Mutating a Minibinder Against an Aldo/Keto Reductase

The target, an aldo/keto reductase from Methanobacteriaceae (possibly one domain of it): MKKLGFGLMRLPLFDEGDYSSVNQDLVNQMVDLFMDNGFNYFDTGYVYLGGNSEKSFRKAVVERYSRDSYVIADKLPLFDFEDVGQMQVIFDKQLERCGVDYFDYYLLHNVSTMNSANFIKLIPLNLLGI

The starting binder, 80 residues long: QVLERIRIDFTPEEMRMFLLMLKVMSEGTGISIEELLKRPGFFALFDNDGNPIDLERGIPVITAEDEEDNLVTVTIDPPN

Structure prediction before any mutation:
Amino acid sequence: MKKLGFGLMRLPLFDEGDYSSVNQDLVNQMVDLFMDNGFNYFDTGYVYLGGNSEKSFRKAVVERYSRDSYVIADKLPLFDFEDVGQMQVIFDKQLERCGVDYFDYYLLHNVSTMNSANFIKLIPLNLLGI
Amino acid sequence: QVLERIRIDFTPEEMRMFLLMLKVMSEGTGISIEELLKRPGFFALFDNDGNPIDLERGIPVITAEDEEDNLVTVTIDPPN
Repeated sequence: MKKLGFGLMRLPLFDEGDYSSVNQDLVNQMVDLFMDNGFNYFDTGYVYLGGNSEKSFRKAVVERYSRDSYVIADKLPLFDFEDVGQMQVIFDKQLERCGVDYFDYYLLHNVSTMNSANFIKLIPLNLLGI
Repeated sequence: QVLERIRIDFTPEEMRMFLLMLKVMSEGTGISIEELLKRPGFFALFDNDGNPIDLERGIPVITAEDEEDNLVTVTIDPPN
């Protein structure tokens, strides 16, 4: 297993103050370089760049590469006041944003209200049978 | 508050890709590689046992050997 994956928590932005300003052409170039060299693991999250991380993954990878060519890890955000019904709504939204029918890994993401540098607790959800 | 240093032994292929991705991002954004290394989240990293690394709980110390068996080391700084 390779020890390097593509992280989408911080993507190149045209405007550092605008999370929607993702430089998608540069992301696409980096993805092509990554995939052309035999790497295939991607990591994103629901709160990353206000949801633009998952959307950028869709544009750069899902729309441009076959499903069997890549591995996608996404995360369930654990907000202090979320309930189980909200977890299902969030999961369905993540599938739609990413444009995939399934994630290869689905982790727990402990999100706090302190700042955008969220607490990340990586627990494999395959133990939860989802 | 003390972050654990987590050693990651990259293959030459992994180190080459890591440095090349940093170079491409640096050239495309105008942000120096040194500054990019202070901004975790551009990479997903796994330890030598294959476990994902939580960058809020650990400081990755990435090593590899070059063609002359010299150790090349890169440390990803935690965010300020």

The site centers on the target's strand from Leu4 to Gly7, the loop residues on either side, and a helical surface that includes Met30, Leu33 and Phe34. The binder lays its first helix against that surface and pairs its second strand and adjoining loops with the target's backbone. Every structure and outcome here comes from computation, not from laboratory measurement. Each trial mutates the binder and is compared with the current lead, initially the starting design.

Trial 1. Problem: What follows from Phe10→Leu in a loop, together with Phe18→Trp in the first helix? Solution: The calculation disfavors the pair. Phe10 rests against target Lys3 and Leu4, whereas leucine only grazes Lys3. Trp18 keeps the contact that Phe18 makes with target Leu4. Losing the ring at position 10 is a plausible cause, but neither mutation is tested alone.

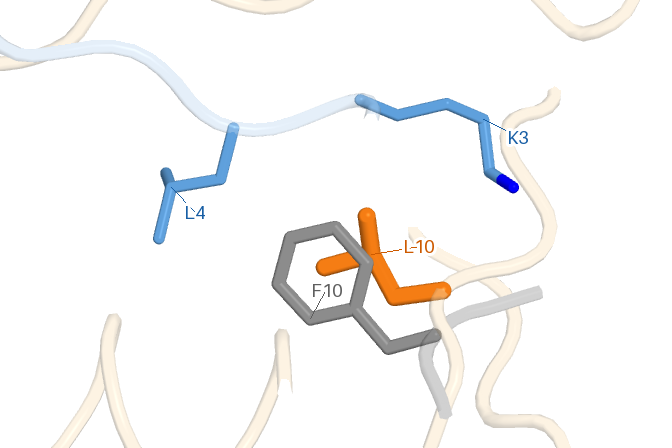
Phe10→Leu beside target Lys3 and Leu4, with the old side chain gray, the new one orange and target residues blue. Here and below, any dashes link polar atoms that lie close in one sampled model; the text counts only contacts that most of the models share.

Trial 2. Problem: How does Phe46→Tyr, just past the second strand, fare? Solution: It scores below the current lead. Tyrosine retains the backbone hydrogen bond to target Lys3 and the packing on Lys3 and Tyr41, and adds a hydrogen bond to Tyr41. However, it loses target Met1, and binder Ala44 loses touch with Tyr41. The new bond apparently does not repay the lost packing.

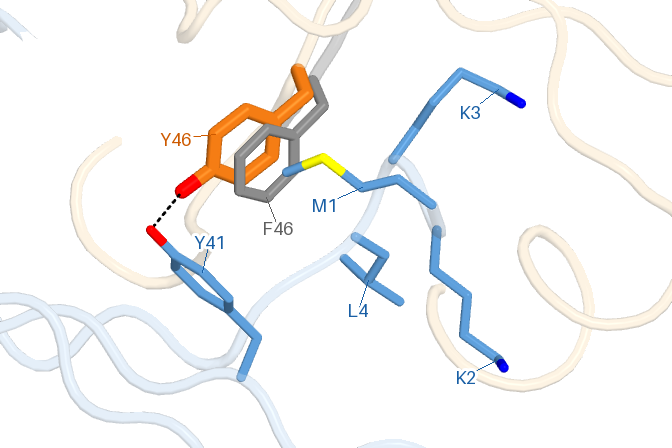
Phe46→Tyr with target Met1, Lys3 and Tyr41.

Trial 3. Problem: What does Val24→Leu do in the first helix? Solution: Computed binding goes up. Valine only brushes target Leu26, Met30 and Leu33, while leucine packs against all three and Gln29. Binder Met21 also takes over from Leu20 in contacting target Leu33. The longer side chain probably fills space on this largely hydrophobic surface. The current lead now carries Leu24.

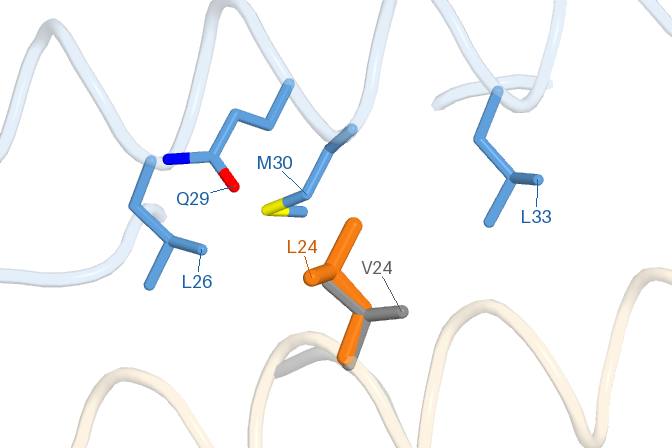
Val24→Leu facing target Leu26, Gln29, Met30 and Leu33.

Trial 4. Problem: What is the effect of Glu14→Ala in the first helix with Phe46→Ser in a loop? Solution: The predicted effect is strongly negative. Glu14 holds target Lys3 through a salt bridge, a hydrogen bond to its backbone and packing; alanine retains only the contact with target Phe39. Ser46 preserves its backbone bond to Lys3 but gives up the ring's packing on target Met1, Lys3 and Tyr41. Both mutations strip contacts from the same lysine, and their shares cannot be separated.

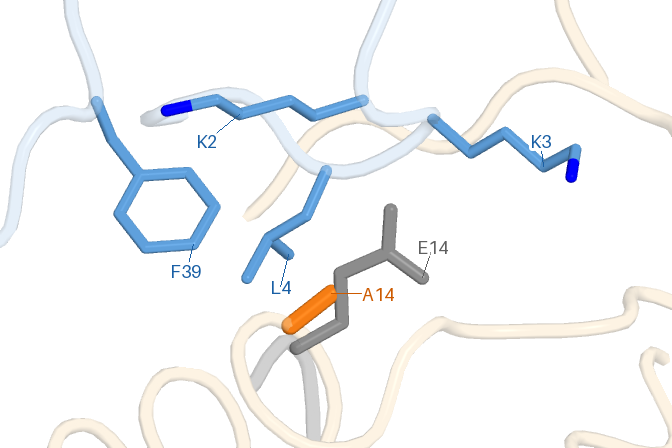
Glu14→Ala near target Lys3 and Phe39.

Trial 5. Problem: How does the loop mutation Asn48→Tyr compare? Solution: It scores far below the current lead. Tyrosine packs on target Lys3, which asparagine scarcely reaches. Elsewhere, binder Arg39 and Phe42 lose contact with target Arg10 and Leu11, respectively. The bulky ring may shift the binder's seating, since the local gain does not explain the drop.

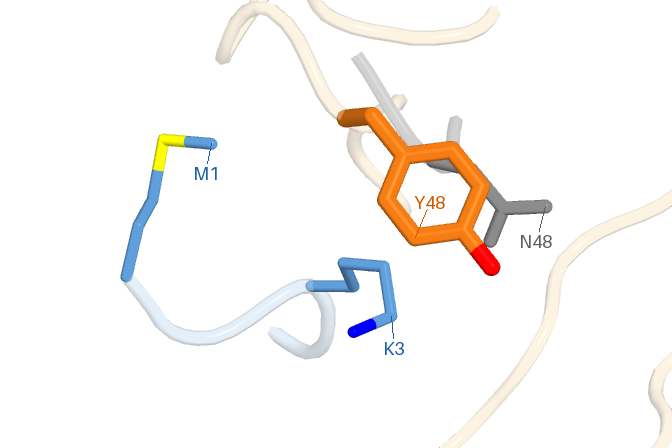
Asn48→Tyr beside target Met1 and Lys3.

Trial 6. Problem: What happens with Leu45→Gln in the second strand? Solution: Computed binding falls sharply. Leucine lightly touches target Lys3 and Leu4, and glutamine only Lys3. Binder Arg39 and Phe42 lose their packing on the target loop around Arg10, although Glu14 and Met25 gain contacts. With so little direct contact, the hydrophobic side chain may serve mainly to support the binder's own strand.

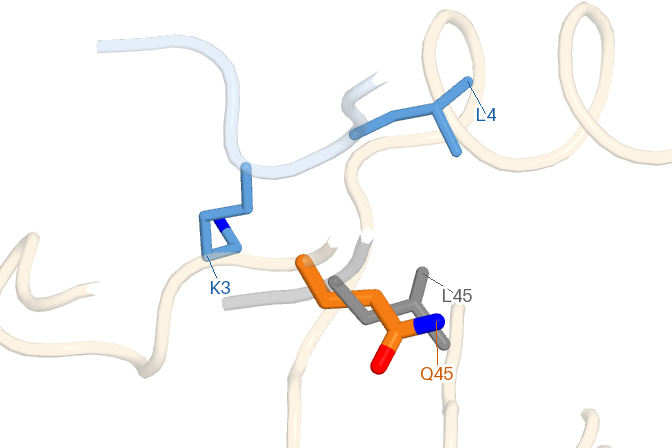
Leu45→Gln near target Lys3 and Leu4.

Trial 7. Problem: What comes of Leu24→Ile in the first helix plus Glu56→Lys in a loop? Solution: The pair is disfavored by the calculation. Isoleucine keeps target Leu33 but loses Leu26, Gln29 and Met30. Position 56 reverses its charge and trades a faint contact with target Met9 for faint ones with Ser116 and Asn118. Isoleucine branches near the backbone, like valine, and may lack leucine's reach, though the lysine could also contribute.

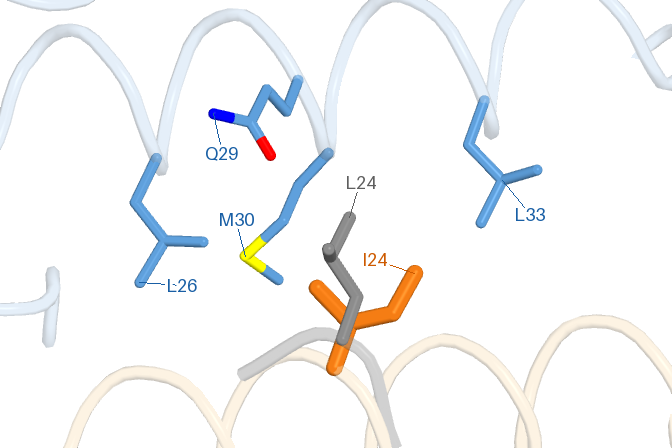
Leu24→Ile facing target Leu26, Gln29, Met30 and Leu33.

Trial 8. Problem: How do the loop mutations Phe10→Tyr and Glu56→Gln fare together? Solution: The predicted effect is negative. Tyr10 stays on target Lys3 but leaves Leu4, while Gln56 picks up target Phe119. As in trial 1, losing the contact between position 10 and Leu4 accompanies a decline. This suggests that phenylalanine fits best, although both trials include a second mutation.

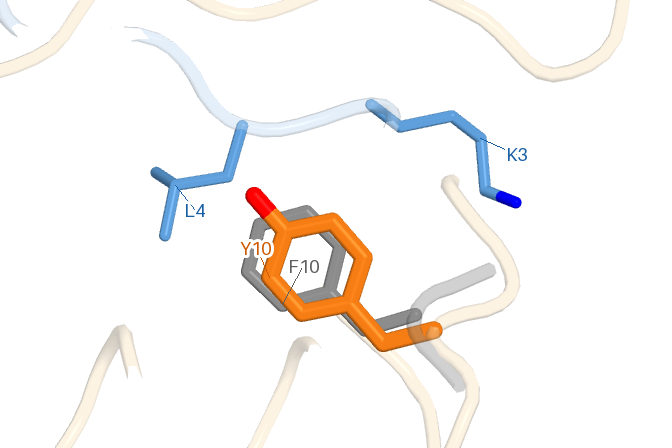
Phe10→Tyr beside target Lys3 and Leu4.

Trial 9. Problem: What results from Phe18→Leu in the first helix with Leu45→Glu in the second strand? Solution: The calculation strongly disfavors them. No reliable binding arrangement emerges, so the new contacts cannot be read. Both original residues lie by target Leu4, with Phe18 packed against it. Removing a ring and introducing a charge there could each be costly.

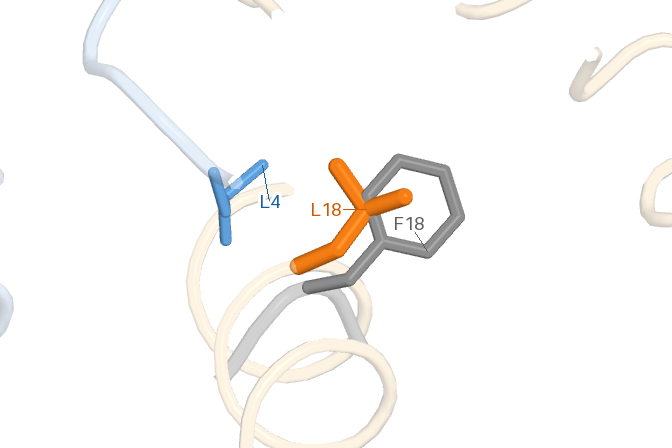
Phe18→Leu next to target Leu4.

Trial 10. Problem: What do Pro52→Gln in a loop and Asp77→Tyr in the fourth strand do? Solution: This design scores above the current lead. Pro52 has no consistent target contact, whereas glutamine's amide hydrogen-bonds to target Asp43. Position 77 makes no lasting contact before or after. Binder Glu56 gains a hydrogen bond to target Tyr48, and Leu20 and Met25 gain packing on target Leu33 and Pro12, while Arg39 and Pro40 let go of target Arg10. The Gln52 bond is an appealing explanation, but is not isolated. Both mutations join the current lead.

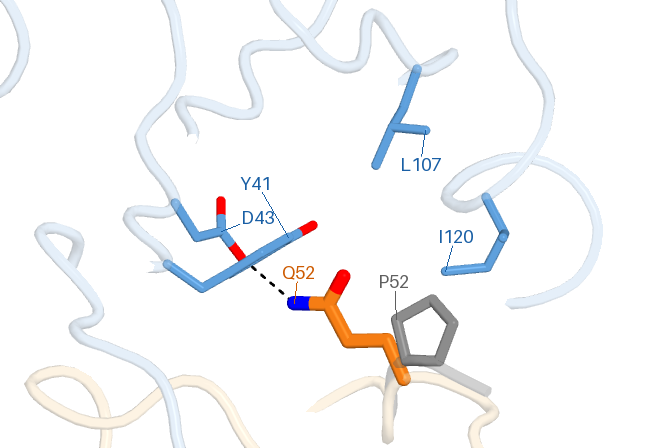
Pro52→Gln with target Tyr41, Asp43, Leu107 and Ile120.

Trial 11. Problem: What follows from Asp9→Ser in the first strand with Asp54→Gly in a loop? Solution: Computed binding goes down steeply. Ser9 keeps the backbone hydrogen bond to target Lys3, and neither residue at position 54 holds a target contact. Binder Leu20, Met25 and Glu56 lose packing on target Leu33, Pro12 and Met9, respectively, hinting at an indirect effect.

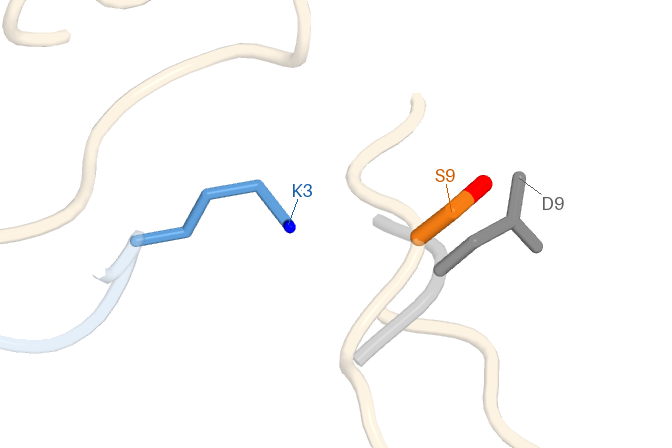
Asp9→Ser beside target Lys3.

Trial 12. Problem: How does Asp9→Gly fare alone? Solution: It is heavily disfavored by the calculation. The backbone bond to target Lys3 survives. Binder Leu20 and Met25 again lose packing and Glu56 loses its bond to target Tyr48, while Met21 and Phe42 gain contacts. Aspartate may steady the strand or complement the target's nearby lysines, but the contacts do not settle this.

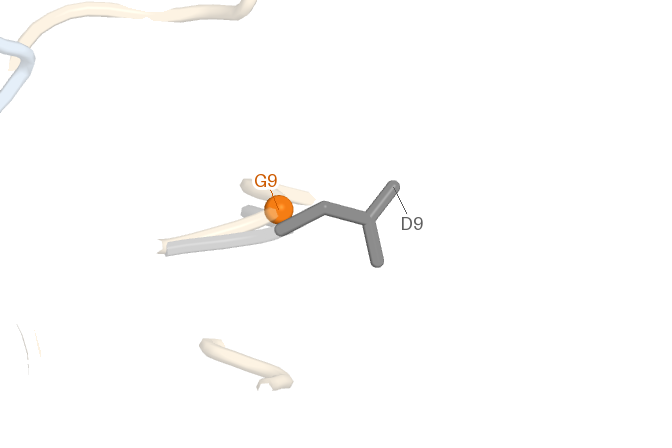
Asp9→Gly, with no target residue close enough to be drawn.

Trial 13. Problem: What is the effect of the loop mutation Asp54→Ile? Solution: It scores far below the current lead. Neither side chain engages the target consistently, and the three packing contacts lost in trial 11 disappear again. Since glycine also features in a large decline, aspartate may help shape this loop.

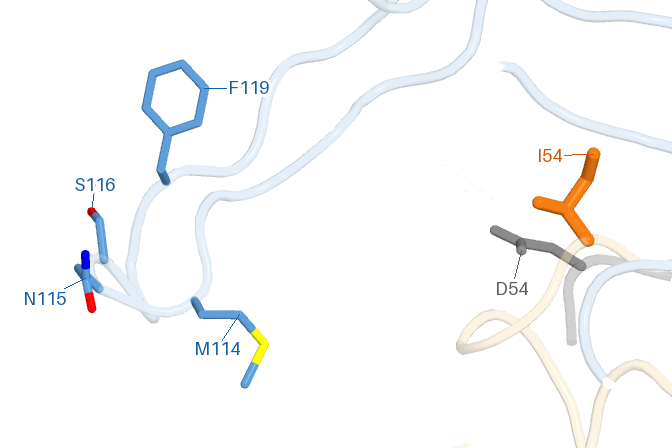
Asp54→Ile near target Met114, Asn115, Ser116 and Phe119.

Trial 14. Problem: What does Arg16→Lys do in the first helix? Solution: The predicted effect is large and negative. The positive charge remains, and neither residue has a persistent target contact. Binder Leu20, Met25 and Glu56 lose packing while Pro40, Phe42 and Ala44 gain contacts. These shifts do not readily explain so large a drop.

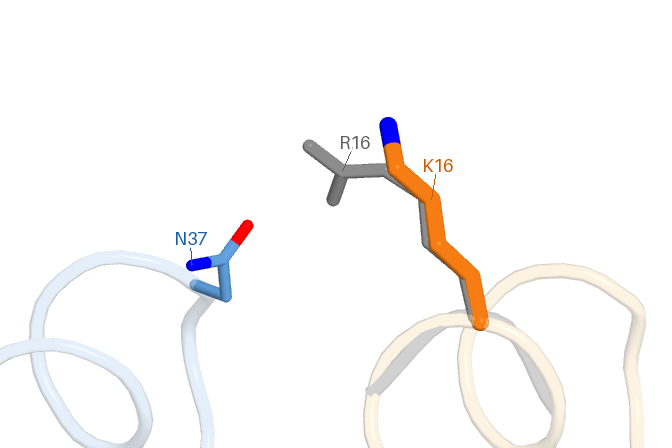
Arg16→Lys near target Asn37.

Trial 15. Problem: How does Leu45→Ile in the second strand compare? Solution: Computed binding is essentially unchanged, and the current lead keeps leucine. Isoleucine grazes target Lys3, whereas leucine grazes Leu4 as well. Glutamine loses that same touch and fares much worse, so hydrophobic character probably matters more here than the contact itself.

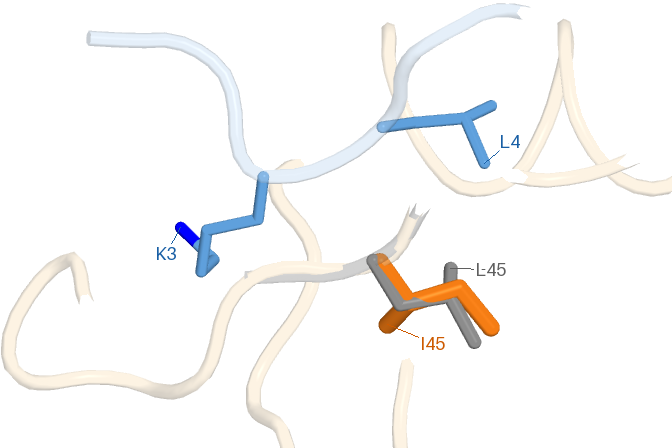
Leu45→Ile near target Lys3 and Leu4.

Trial 16. Problem: What happens with Ala44→Val in the second strand plus Gln52→Leu in a loop? Solution: The calculation disfavors the combination. Valine retains alanine's backbone bond and packing with target Gly5 and adds contacts with Tyr41 and Asp43. Leucine cannot make glutamine's hydrogen bond to target Asp43 and only skims Leu107 and Ile120. Binder Phe43 loses target Leu4, and Glu56 loses packing on target Tyr48 and His109. The missing bond, crowding by valine, or both could be responsible.

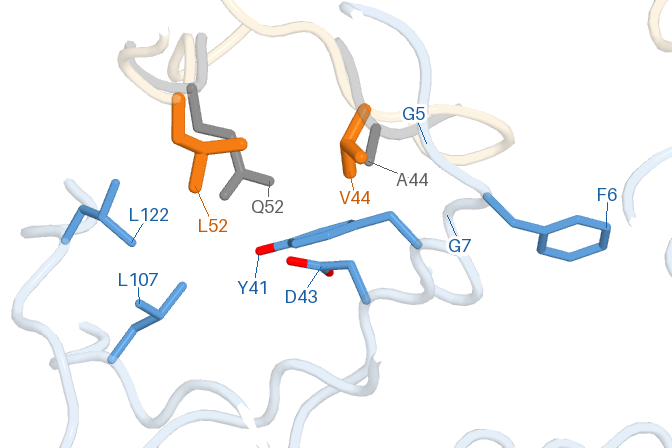
Ala44→Val and Gln52→Leu with target Gly5, Tyr41, Asp43 and Leu107.

The best design overall is the one from trial 10, carrying Val24→Leu, Pro52→Gln and Asp77→Tyr. It scores far above the start, and its interface is predicted with confidence.

Final sequence: QVLERIRIDFTPEEMRMFLLMLKLMSEGTGISIEELLKRPGFFALFDNDGNQIDLERGIPVITAEDEEDNLVTVTIYPPN

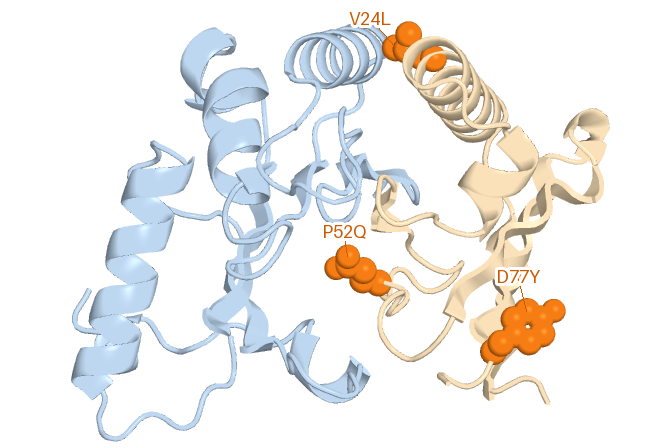
The final complex, with the target pale blue, the binder pale orange and side chains that differ from the start as orange spheres.

For this target, the predictions favor a hydrophobic helix face, with binder Met17, Leu20, Met21, Leu24 and Met25 covering the region around target Met30, Leu33 and Phe34. At position 24, leucine is preferred to valine and probably to isoleucine. Around target Lys3 and Leu4, they favor phenylalanines at binder positions 10, 18 and 46 and an acidic Glu14, although only position 46 is tested alone. Binder Gly41, Phe42, Ala44 and Phe46 supply backbone pairing, with a hydrophobic residue preferred at 45. Polar Gln52 and Glu56 provide hydrogen bonds to target Asp43, Tyr48 and His109.

The predictions argue against tyrosine at binder positions 46 and 48, a polar side chain at 45, and the tested replacements of Asp9, Arg16 and Asp54, whose side chains seem to matter despite making no steady contact with the target.